# Mutating a minibinder against glycerol dehydratase

Our target was a glycerol dehydratase sequence from Eubacteriales, possibly a single domain of the protein. The site consisted mostly of loops, along with parts of strands and a helix, and it mixed hydrophobic side chains with charged ones.

The target sequence: MENQRKVSIMIYINENIKDLRKIEEVTYGIEEEGIPYTIVRSKEKLLVDLATLASMESKLDVGIGIDENFNAALYYAKLPEDYLLFKRELTYRLEDARTLGANAACMVKGVPFKMEGGSQ

The starting binder, a helical design of 70 residues: SGKYLEQYRKFSIDQLKDSLARQLYVVEVFGLYVEQLKKSGEDSTNDEKTLQNFINIASDIREVLKELGQ

Structure prediction before any mutation:
């Protein structure tokens, strides 16, 4: 398992997360774009570590990290480690979680990222 | 290319500027990756297409900003 990367967007969540509703919303964003995903619980606490580890385990080179405070980040493995494509707090709006998931899939597909903050 | 103009016309100016900055960085870094593949003799055909898509996106964002006097 660990020595074979998955053909999916990888979503690494800190193992202390108990409320999965915002995680599910991220996955809905990905599913709307038709890309497979895999969720992994991780001991890593730092958002950047979660996101970068996720992207390294993804054959699609796209990872999402979500820390125990529901900060989330999208990372693409071919970018410098210190550049998170998106960094969001998921505590306020489910739409932000859904958009983050959709943008992960958009990165895979090479299409425009979704408008952040919702359409007016 | 013009493929994404309608999508970006729905964006505010601030959203367009943020999108452009992000897109230009993606183009720059992914472009270096593609050049590395070419230099090593690896097949870069699909990655070149992806890079061109990223470039086309940046171009469309710029075009919409121009329409808005930016």

In the starting model, the binder's second helix ran from target M115 and E116, past L85 and F113, to K78, L79 and P80. Its first and third helices met the target around P112.

We judged each sequence change by how a structure prediction model rated the interface, so structures and outcomes alike were computed, not measured. In each round, a script chose mutations and applied them to the best design so far.

## Round 1: R22Q, Y25F, F54K

Binder R22 hydrogen-bonded to the backbone of target L85 and lay against F86 and F113. Binder Y25 rested on target P80 and Y83, and binder F54 on target M107 and G110.

The variant ranked far worse than the start, and it could not be placed reliably on the target. Putting a charged lysine beside a methionine may have been costly, but we could not separate the three mutations.

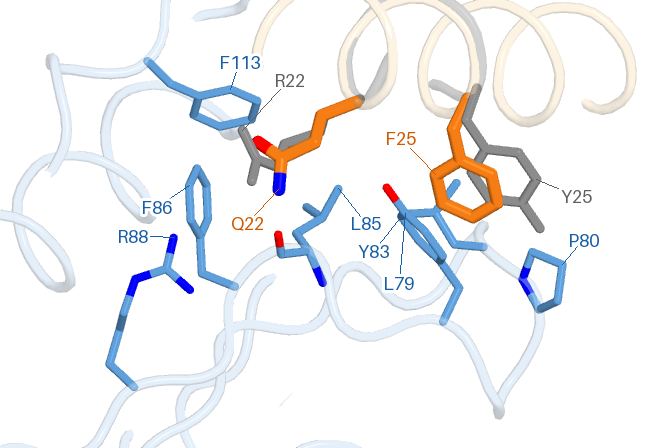
R22Q and Y25F, overlaid on the earlier design's pose near target P80, Y83, L85 and F113, with old side chains gray, new ones orange and target residues blue. These views use one predicted model apiece and draw its polar contacts as dashes; the description keeps to bonds found in a majority of the models.

## Round 2: Q15E

Binder Q15 leaned on target M115 and made a hydrogen bond to the backbone of E116. With glutamate there, predicted binding was greatly reduced, and no trustworthy arrangement of the complex emerged.

Glutamate has nearly the shape of glutamine, but its side chain carries a negative charge and no hydrogen bond donor. Next to the target's acidic E116, either difference could have mattered.

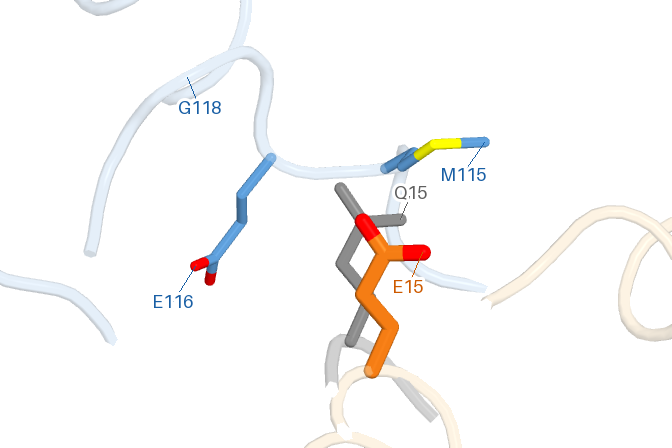
Q15E beside target M115, E116 and G118.

## Round 3: F11M, Q23M, I57Y

In the binder, F11 contacted target M115, Q23 grazed target F113, and I57 sat against target V111 and P112.

This combination came out far behind in the prediction, with its position left uncertain. Tyrosine may have been too bulky for the isoleucine's place, though either methionine could have contributed.

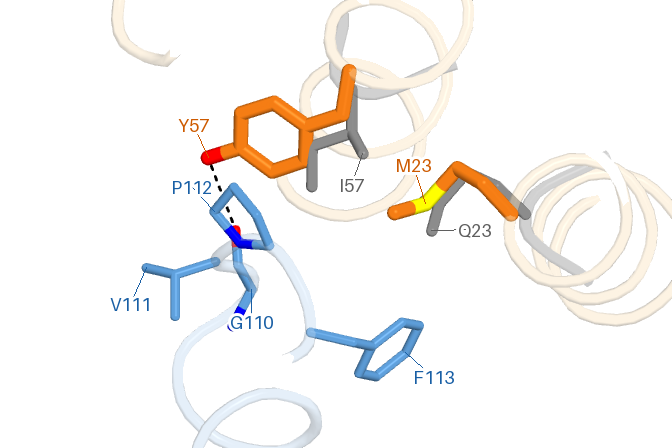
I57Y and Q23M with the target loop from G110 to F113.

## Round 4: Y4I, F11Y, F54M

Three aromatic binder residues changed together. Y4 had touched target P112, F11 target M115, and F54 target M107 and G110.

The result was a much poorer predicted binder, with no dependable contacts to inspect. Removing two rings and adding a hydroxyl to a third perhaps spoiled the fit to this hydrophobic surface.

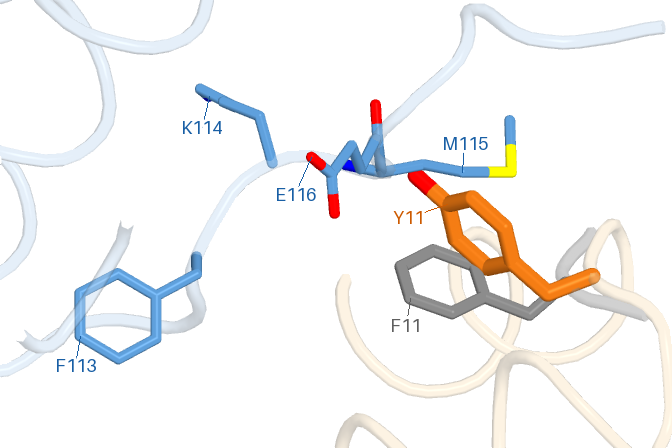
F11Y, overlaid on the earlier design's pose, with target residues F113 to E116.

## Round 5: R22L

Besides its contacts with target L85, F86 and F113, binder R22 sat near another positive charge, target R88. Leucine in its place was predicted to bind worse, and the docking became uncertain.

Leucine removed the like charge, but it is shorter and its side chain cannot form hydrogen bonds. Arginine's reach and its bond to the target backbone probably outweighed any repulsion.

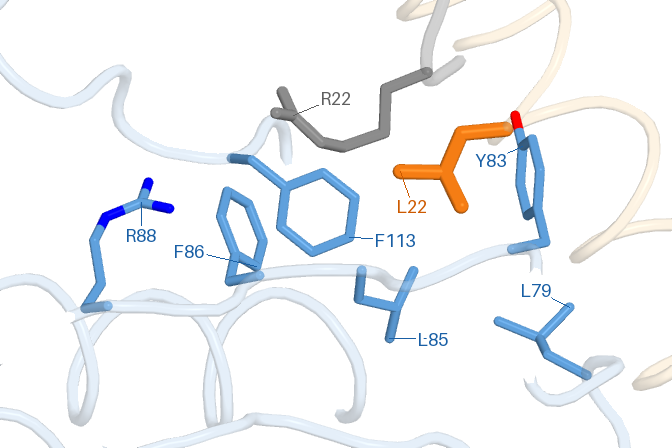
R22L among target L85, F86, R88 and F113.

## Round 6: Q7M, Y8R, Q15E

Binder Q7 brushed target P112, binder Y8 lay more fully against it, and binder Q15 met target M115 and E116.

Predicted binding fell steeply, so we stayed with the starting design. The model offered no convincing placement. Q15E had been damaging alone and might have accounted for the loss, which told us little about the other two mutations.

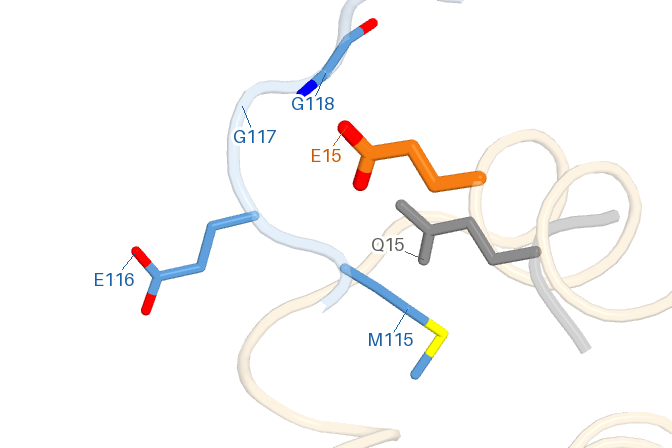
Q15E with the target stretch from M115 to G118.

## Round 7: V26I

Binder V26, in the second helix, only just reached target L85 and M107. The isoleucine variant ranked better and became the best design so far.

I26 settled against both of those target residues and against F113 as well. Isoleucine keeps valine's branching and adds one carbon, which likely filled spare room in this hydrophobic patch.

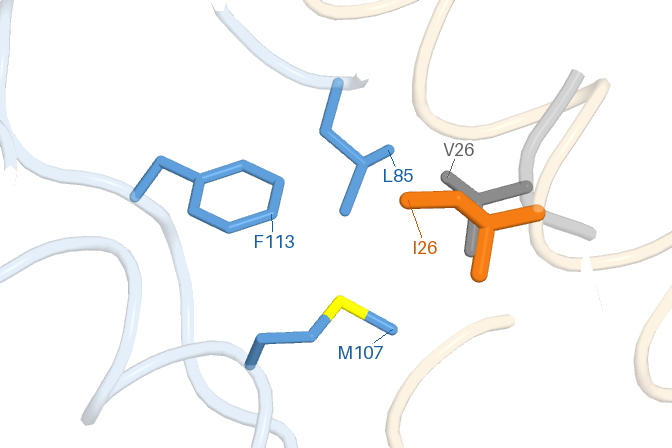
V26I facing target L85, M107 and F113.

## Round 8: V29G, E35D, N56D

Binder V29 pressed against target L79 and P80, while binder E35 and N56 had no consistent contact with the target.

This variant came out far ahead in the prediction, and we carried all three mutations forward with V26I. G29 merely skimmed target K78, L79 and P80, and neither aspartate engaged the target steadily. Elsewhere, binder N53 gained a hydrogen bond to the backbone of target G110. Removing the valine side chain may have let the helices seat more comfortably, but no variant separated that effect from those of the aspartates.

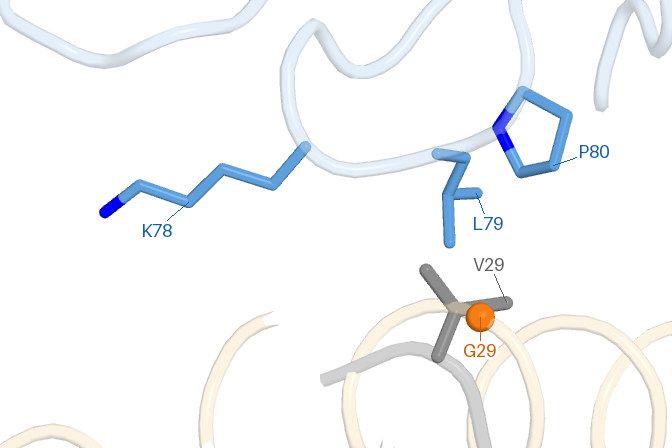
V29G opposite target K78, L79 and P80.

## Round 9: F11M

Binder F11, in the loop after the first helix, rested on target M115. With methionine there, the design was a poorer predicted binder than the best design so far.

M11 still touched target M115, so the contacts did not explain the loss. A flat, rigid ring may have offered a better surface than a flexible chain.

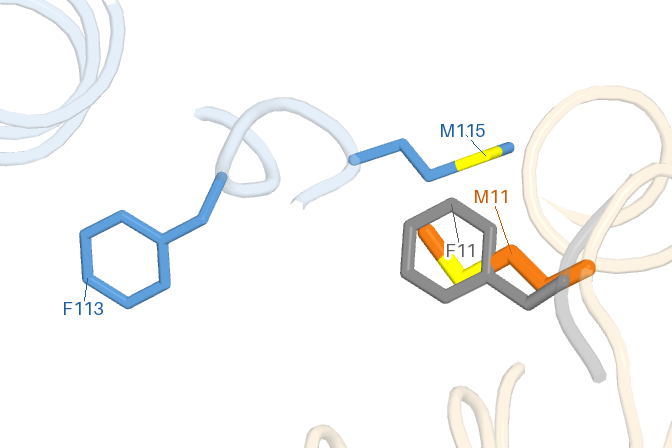
F11M near target F113 and M115.

## Round 10: Y4F

Binder Y4 lay against target P112. Removing its hydroxyl left predicted binding essentially unchanged, and we kept the tyrosine.

F4 made the same contact, suggesting that the ring did the work, as aromatic rings often do against proline.

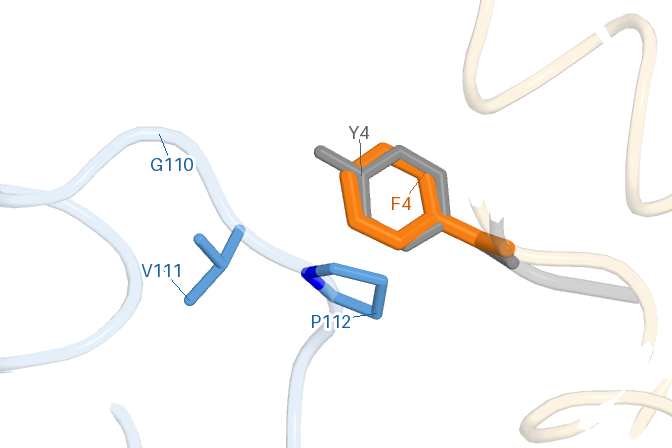
Y4F alongside target G110, V111 and P112.

## Round 11: I26K

Binder I26 occupied the patch formed by target L85, M107 and F113. The lysine variant ranked worse.

K26 still reached target L85 and M107 but lost F113. Binder R22 also lost its close fit with target L85, and binder I57 its contact with target V111. New hydrogen bonds, from binder Y25 to the backbone of target D82 and from binder E28 to target Y83, did not compensate. The likely cost was a charge in hydrophobic surroundings.

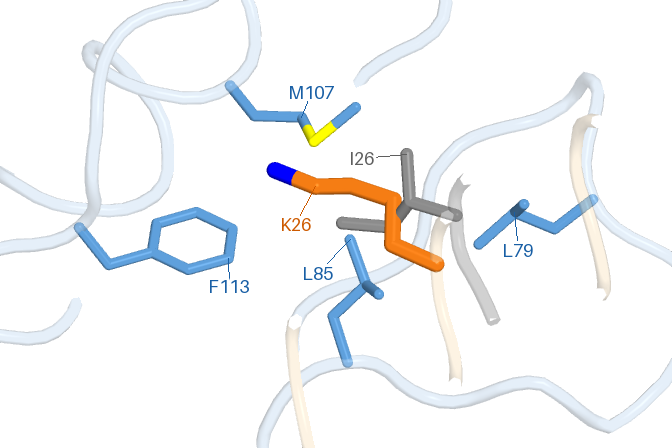
I26K with target L79, L85, M107 and F113.

## Round 12: F11V, Y25W, F30Y

Before these mutations, binder F11 met target M115, binder Y25 met target P80 and Y83, and binder F30 met target Y76 and K78. The variant was predicted to bind far worse.

V11 and Y30 kept their partners, and binder Y8 picked up target M115, while W25 held target Y83 but lost P80. That loss and the smaller side chain at position 11 were both plausible causes, though neither was isolated.

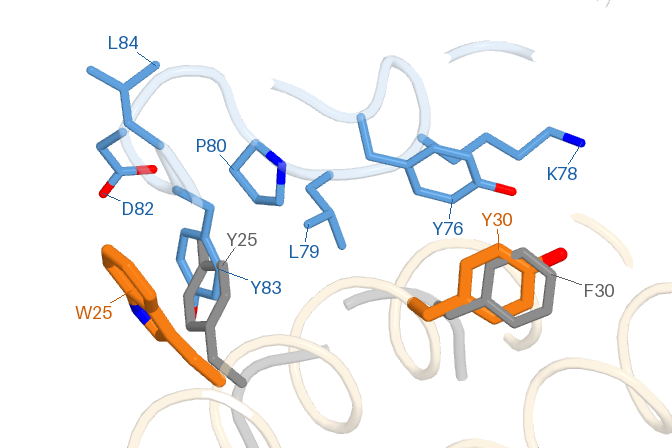
Y25W and F30Y near target Y76, K78, P80 and Y83.

## Round 13: F30L

The ring of binder F30 lay against target Y76 and K78. Leucine came out about level in the prediction and was not adopted.

L30 made only glancing contact with target Y76, K78 and L79. Binder Y8 and S19 gained contact with target M115, and binder Q23 with target F113. Meanwhile, binder R22 no longer nestled against target L85, and binder N53 lost its hydrogen bond. These gains and losses may have balanced.

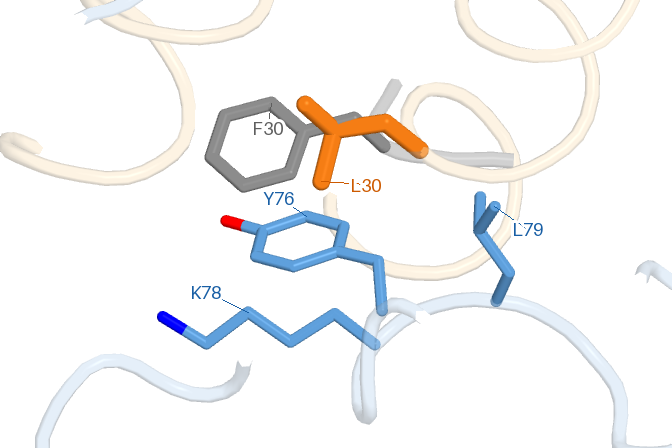
F30L beside target Y76, K78 and L79.

## Round 14: Q15W, Q23W, I57W

Binder Q15 had contacted target M115, binder Q23 had grazed target F113, and binder I57 had covered target V111 and P112. With three tryptophans, the design ranked far worse.

W15 touched target M115 and G118, W23 target P112 and F113, and W57 target G110 and V111. Binder Y25 gained a hydrogen bond to target D82, and binder L32 reached target P80. However, binder R22 and N53 both lost their hydrogen bonds to the target backbone. The combined bulk probably shifted the binder into a less favorable seat.

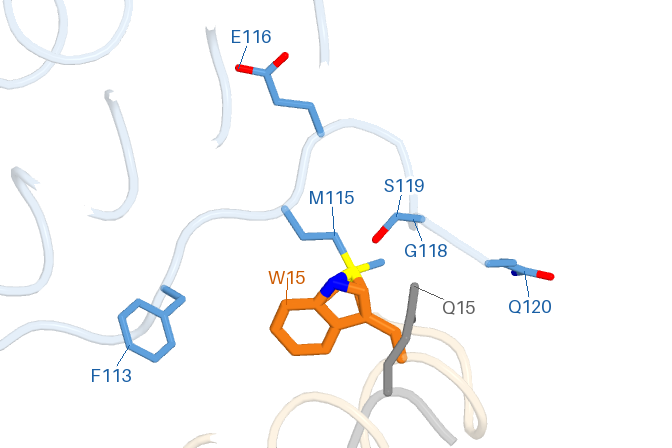
Q15W with target F113, M115, E116 and G118.

## Round 15: Q7N, Y8F, F30R

Binder Q7 and Y8 both rested on target P112 at this stage, and binder F30 on target Y76 and K78. Predicted binding was sharply reduced by these mutations.

F8 kept the proline contact, whereas N7 scarcely reached it. R30 retained only target Y76. A salt bridge from binder D47 to target K78 disappeared, as did binder N53's hydrogen bond. Arginine might have repelled the target's lysine, but it was never tried alone.

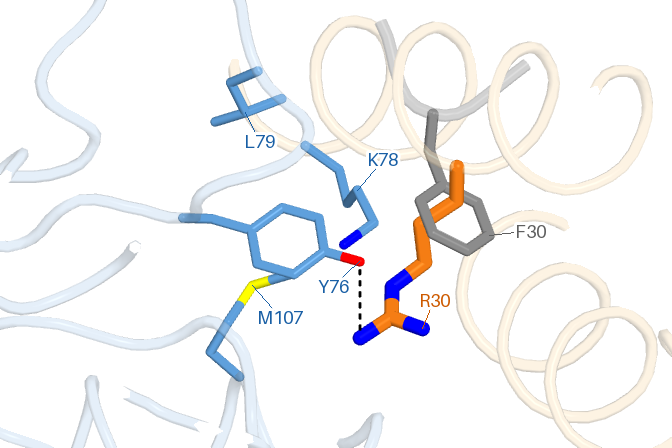
F30R near target Y76, K78, L79 and M107.

## Round 16: Q15E, R22S, G29V

Binder Q15 touched target M115, binder R22 engaged target L85, F86 and F113, and binder G29 skimmed the target loop from K78 to P80.

The variant fell far behind in the prediction and had no reliable placement. It repeated Q15E, removed the arginine and restored the valine, and any of these could have contributed.

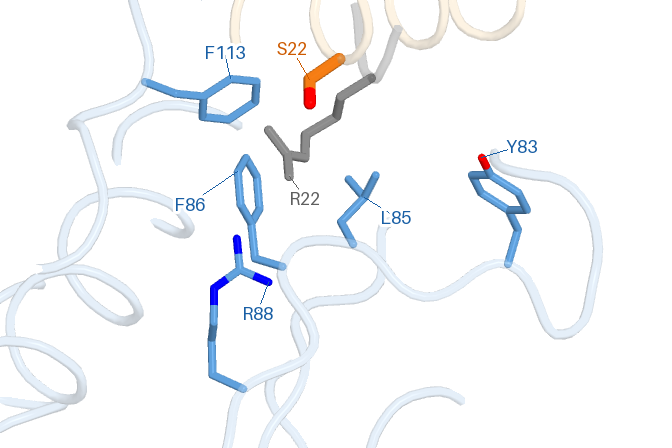
R22S among target Y83, L85, F86, R88 and F113.

## Round 17: Q15E, R22F, D47F

Binder Q15 and R22 again began beside target M115 and L85 respectively, while binder D47 formed its salt bridge with target K78.

We got a far poorer predicted binder, too uncertainly docked for its contacts to be read. Phenylalanine could supply neither the hydrogen bond nor the salt bridge, although Q15E alone might have explained the drop.

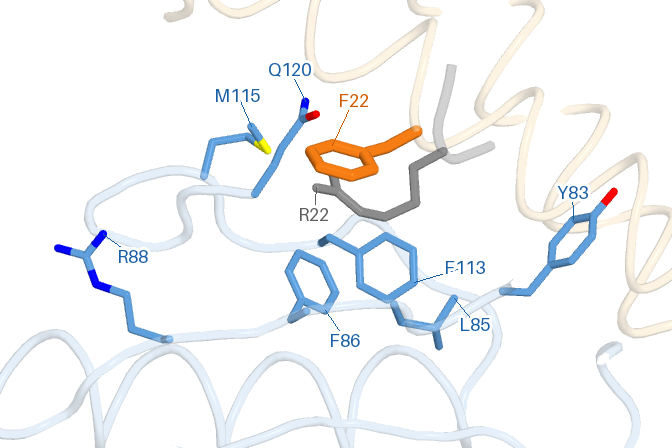
R22F with target L85, F86, R88, F113 and M115.

## Round 18: F30Y

Binder F30, against target Y76 and K78, gained a hydroxyl. The variant ranked about the same as the best design so far, and phenylalanine stayed.

Y30 kept both contacts, while binder D47 lost its salt bridge to target K78, which suggested that the bridge was dispensable. The result also pointed toward F11V, Y25W or the combination as the trouble in round 12.

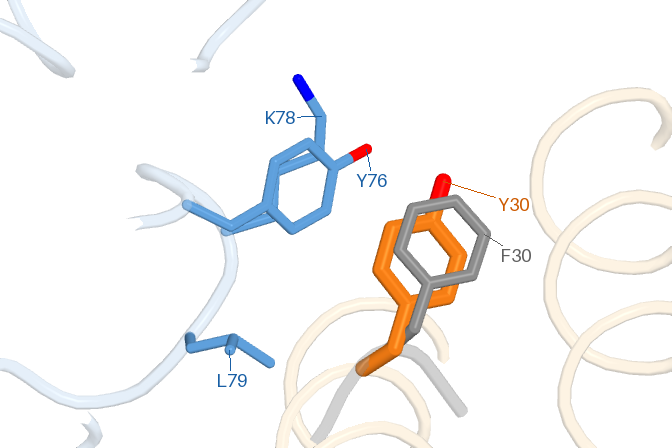
F30Y next to target Y76, K78 and L79.

## The resulting design

The overall best was the design from round 8, carrying V26I, V29G, E35D and N56D. It was predicted to bind far better than the start, and its interface was modelled with confidence.

Its sequence: SGKYLEQYRKFSIDQLKDSLARQLYIVEGFGLYVDQLKKSGEDSTNDEKTLQNFIDIASDIREVLKELGQ

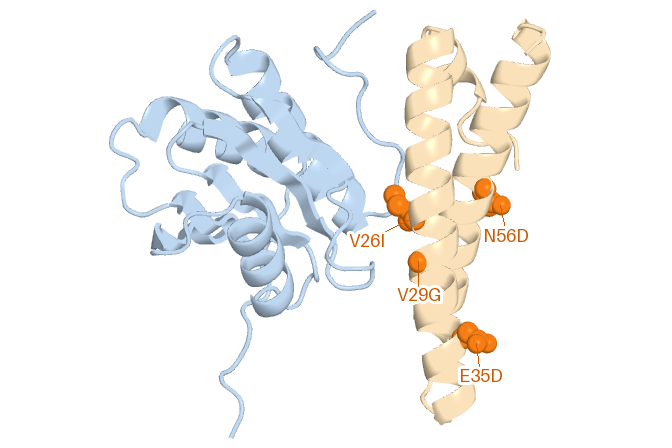
The whole final complex, with the target pale blue, the binder pale orange and the side chains that differ from the start as orange spheres.

## What this target wanted from a binder

The predictions favored a hydrophobic center with specific polar residues beside it. At binder position 26, facing target L85, M107 and F113, isoleucine outranked both valine and lysine. Position 22 favored arginine, which reached the backbone of target L85, over leucine. Near target M115, the preferences were phenylalanine over methionine at binder position 11 and neutral glutamine over glutamate at 15. Glycine at 29 was favored too, though only tested in company with D35 and D56.

Around that center, binder Y4, Y8 and I57 covered target P112, binder F54 covered target M107, and binder Y25 covered target P80 and Y83. Position 4 accepted tyrosine or phenylalanine, and position 30 accepted phenylalanine, tyrosine or leucine.

The clearest things to avoid, according to the predictions, were a negative charge at binder position 15, a positive charge at 26 and loss of the arginine at 22. Piling bulky rings into the interface and placing positive charges at 30 or 54 also looked unfavorable, but that evidence came only from combined mutations.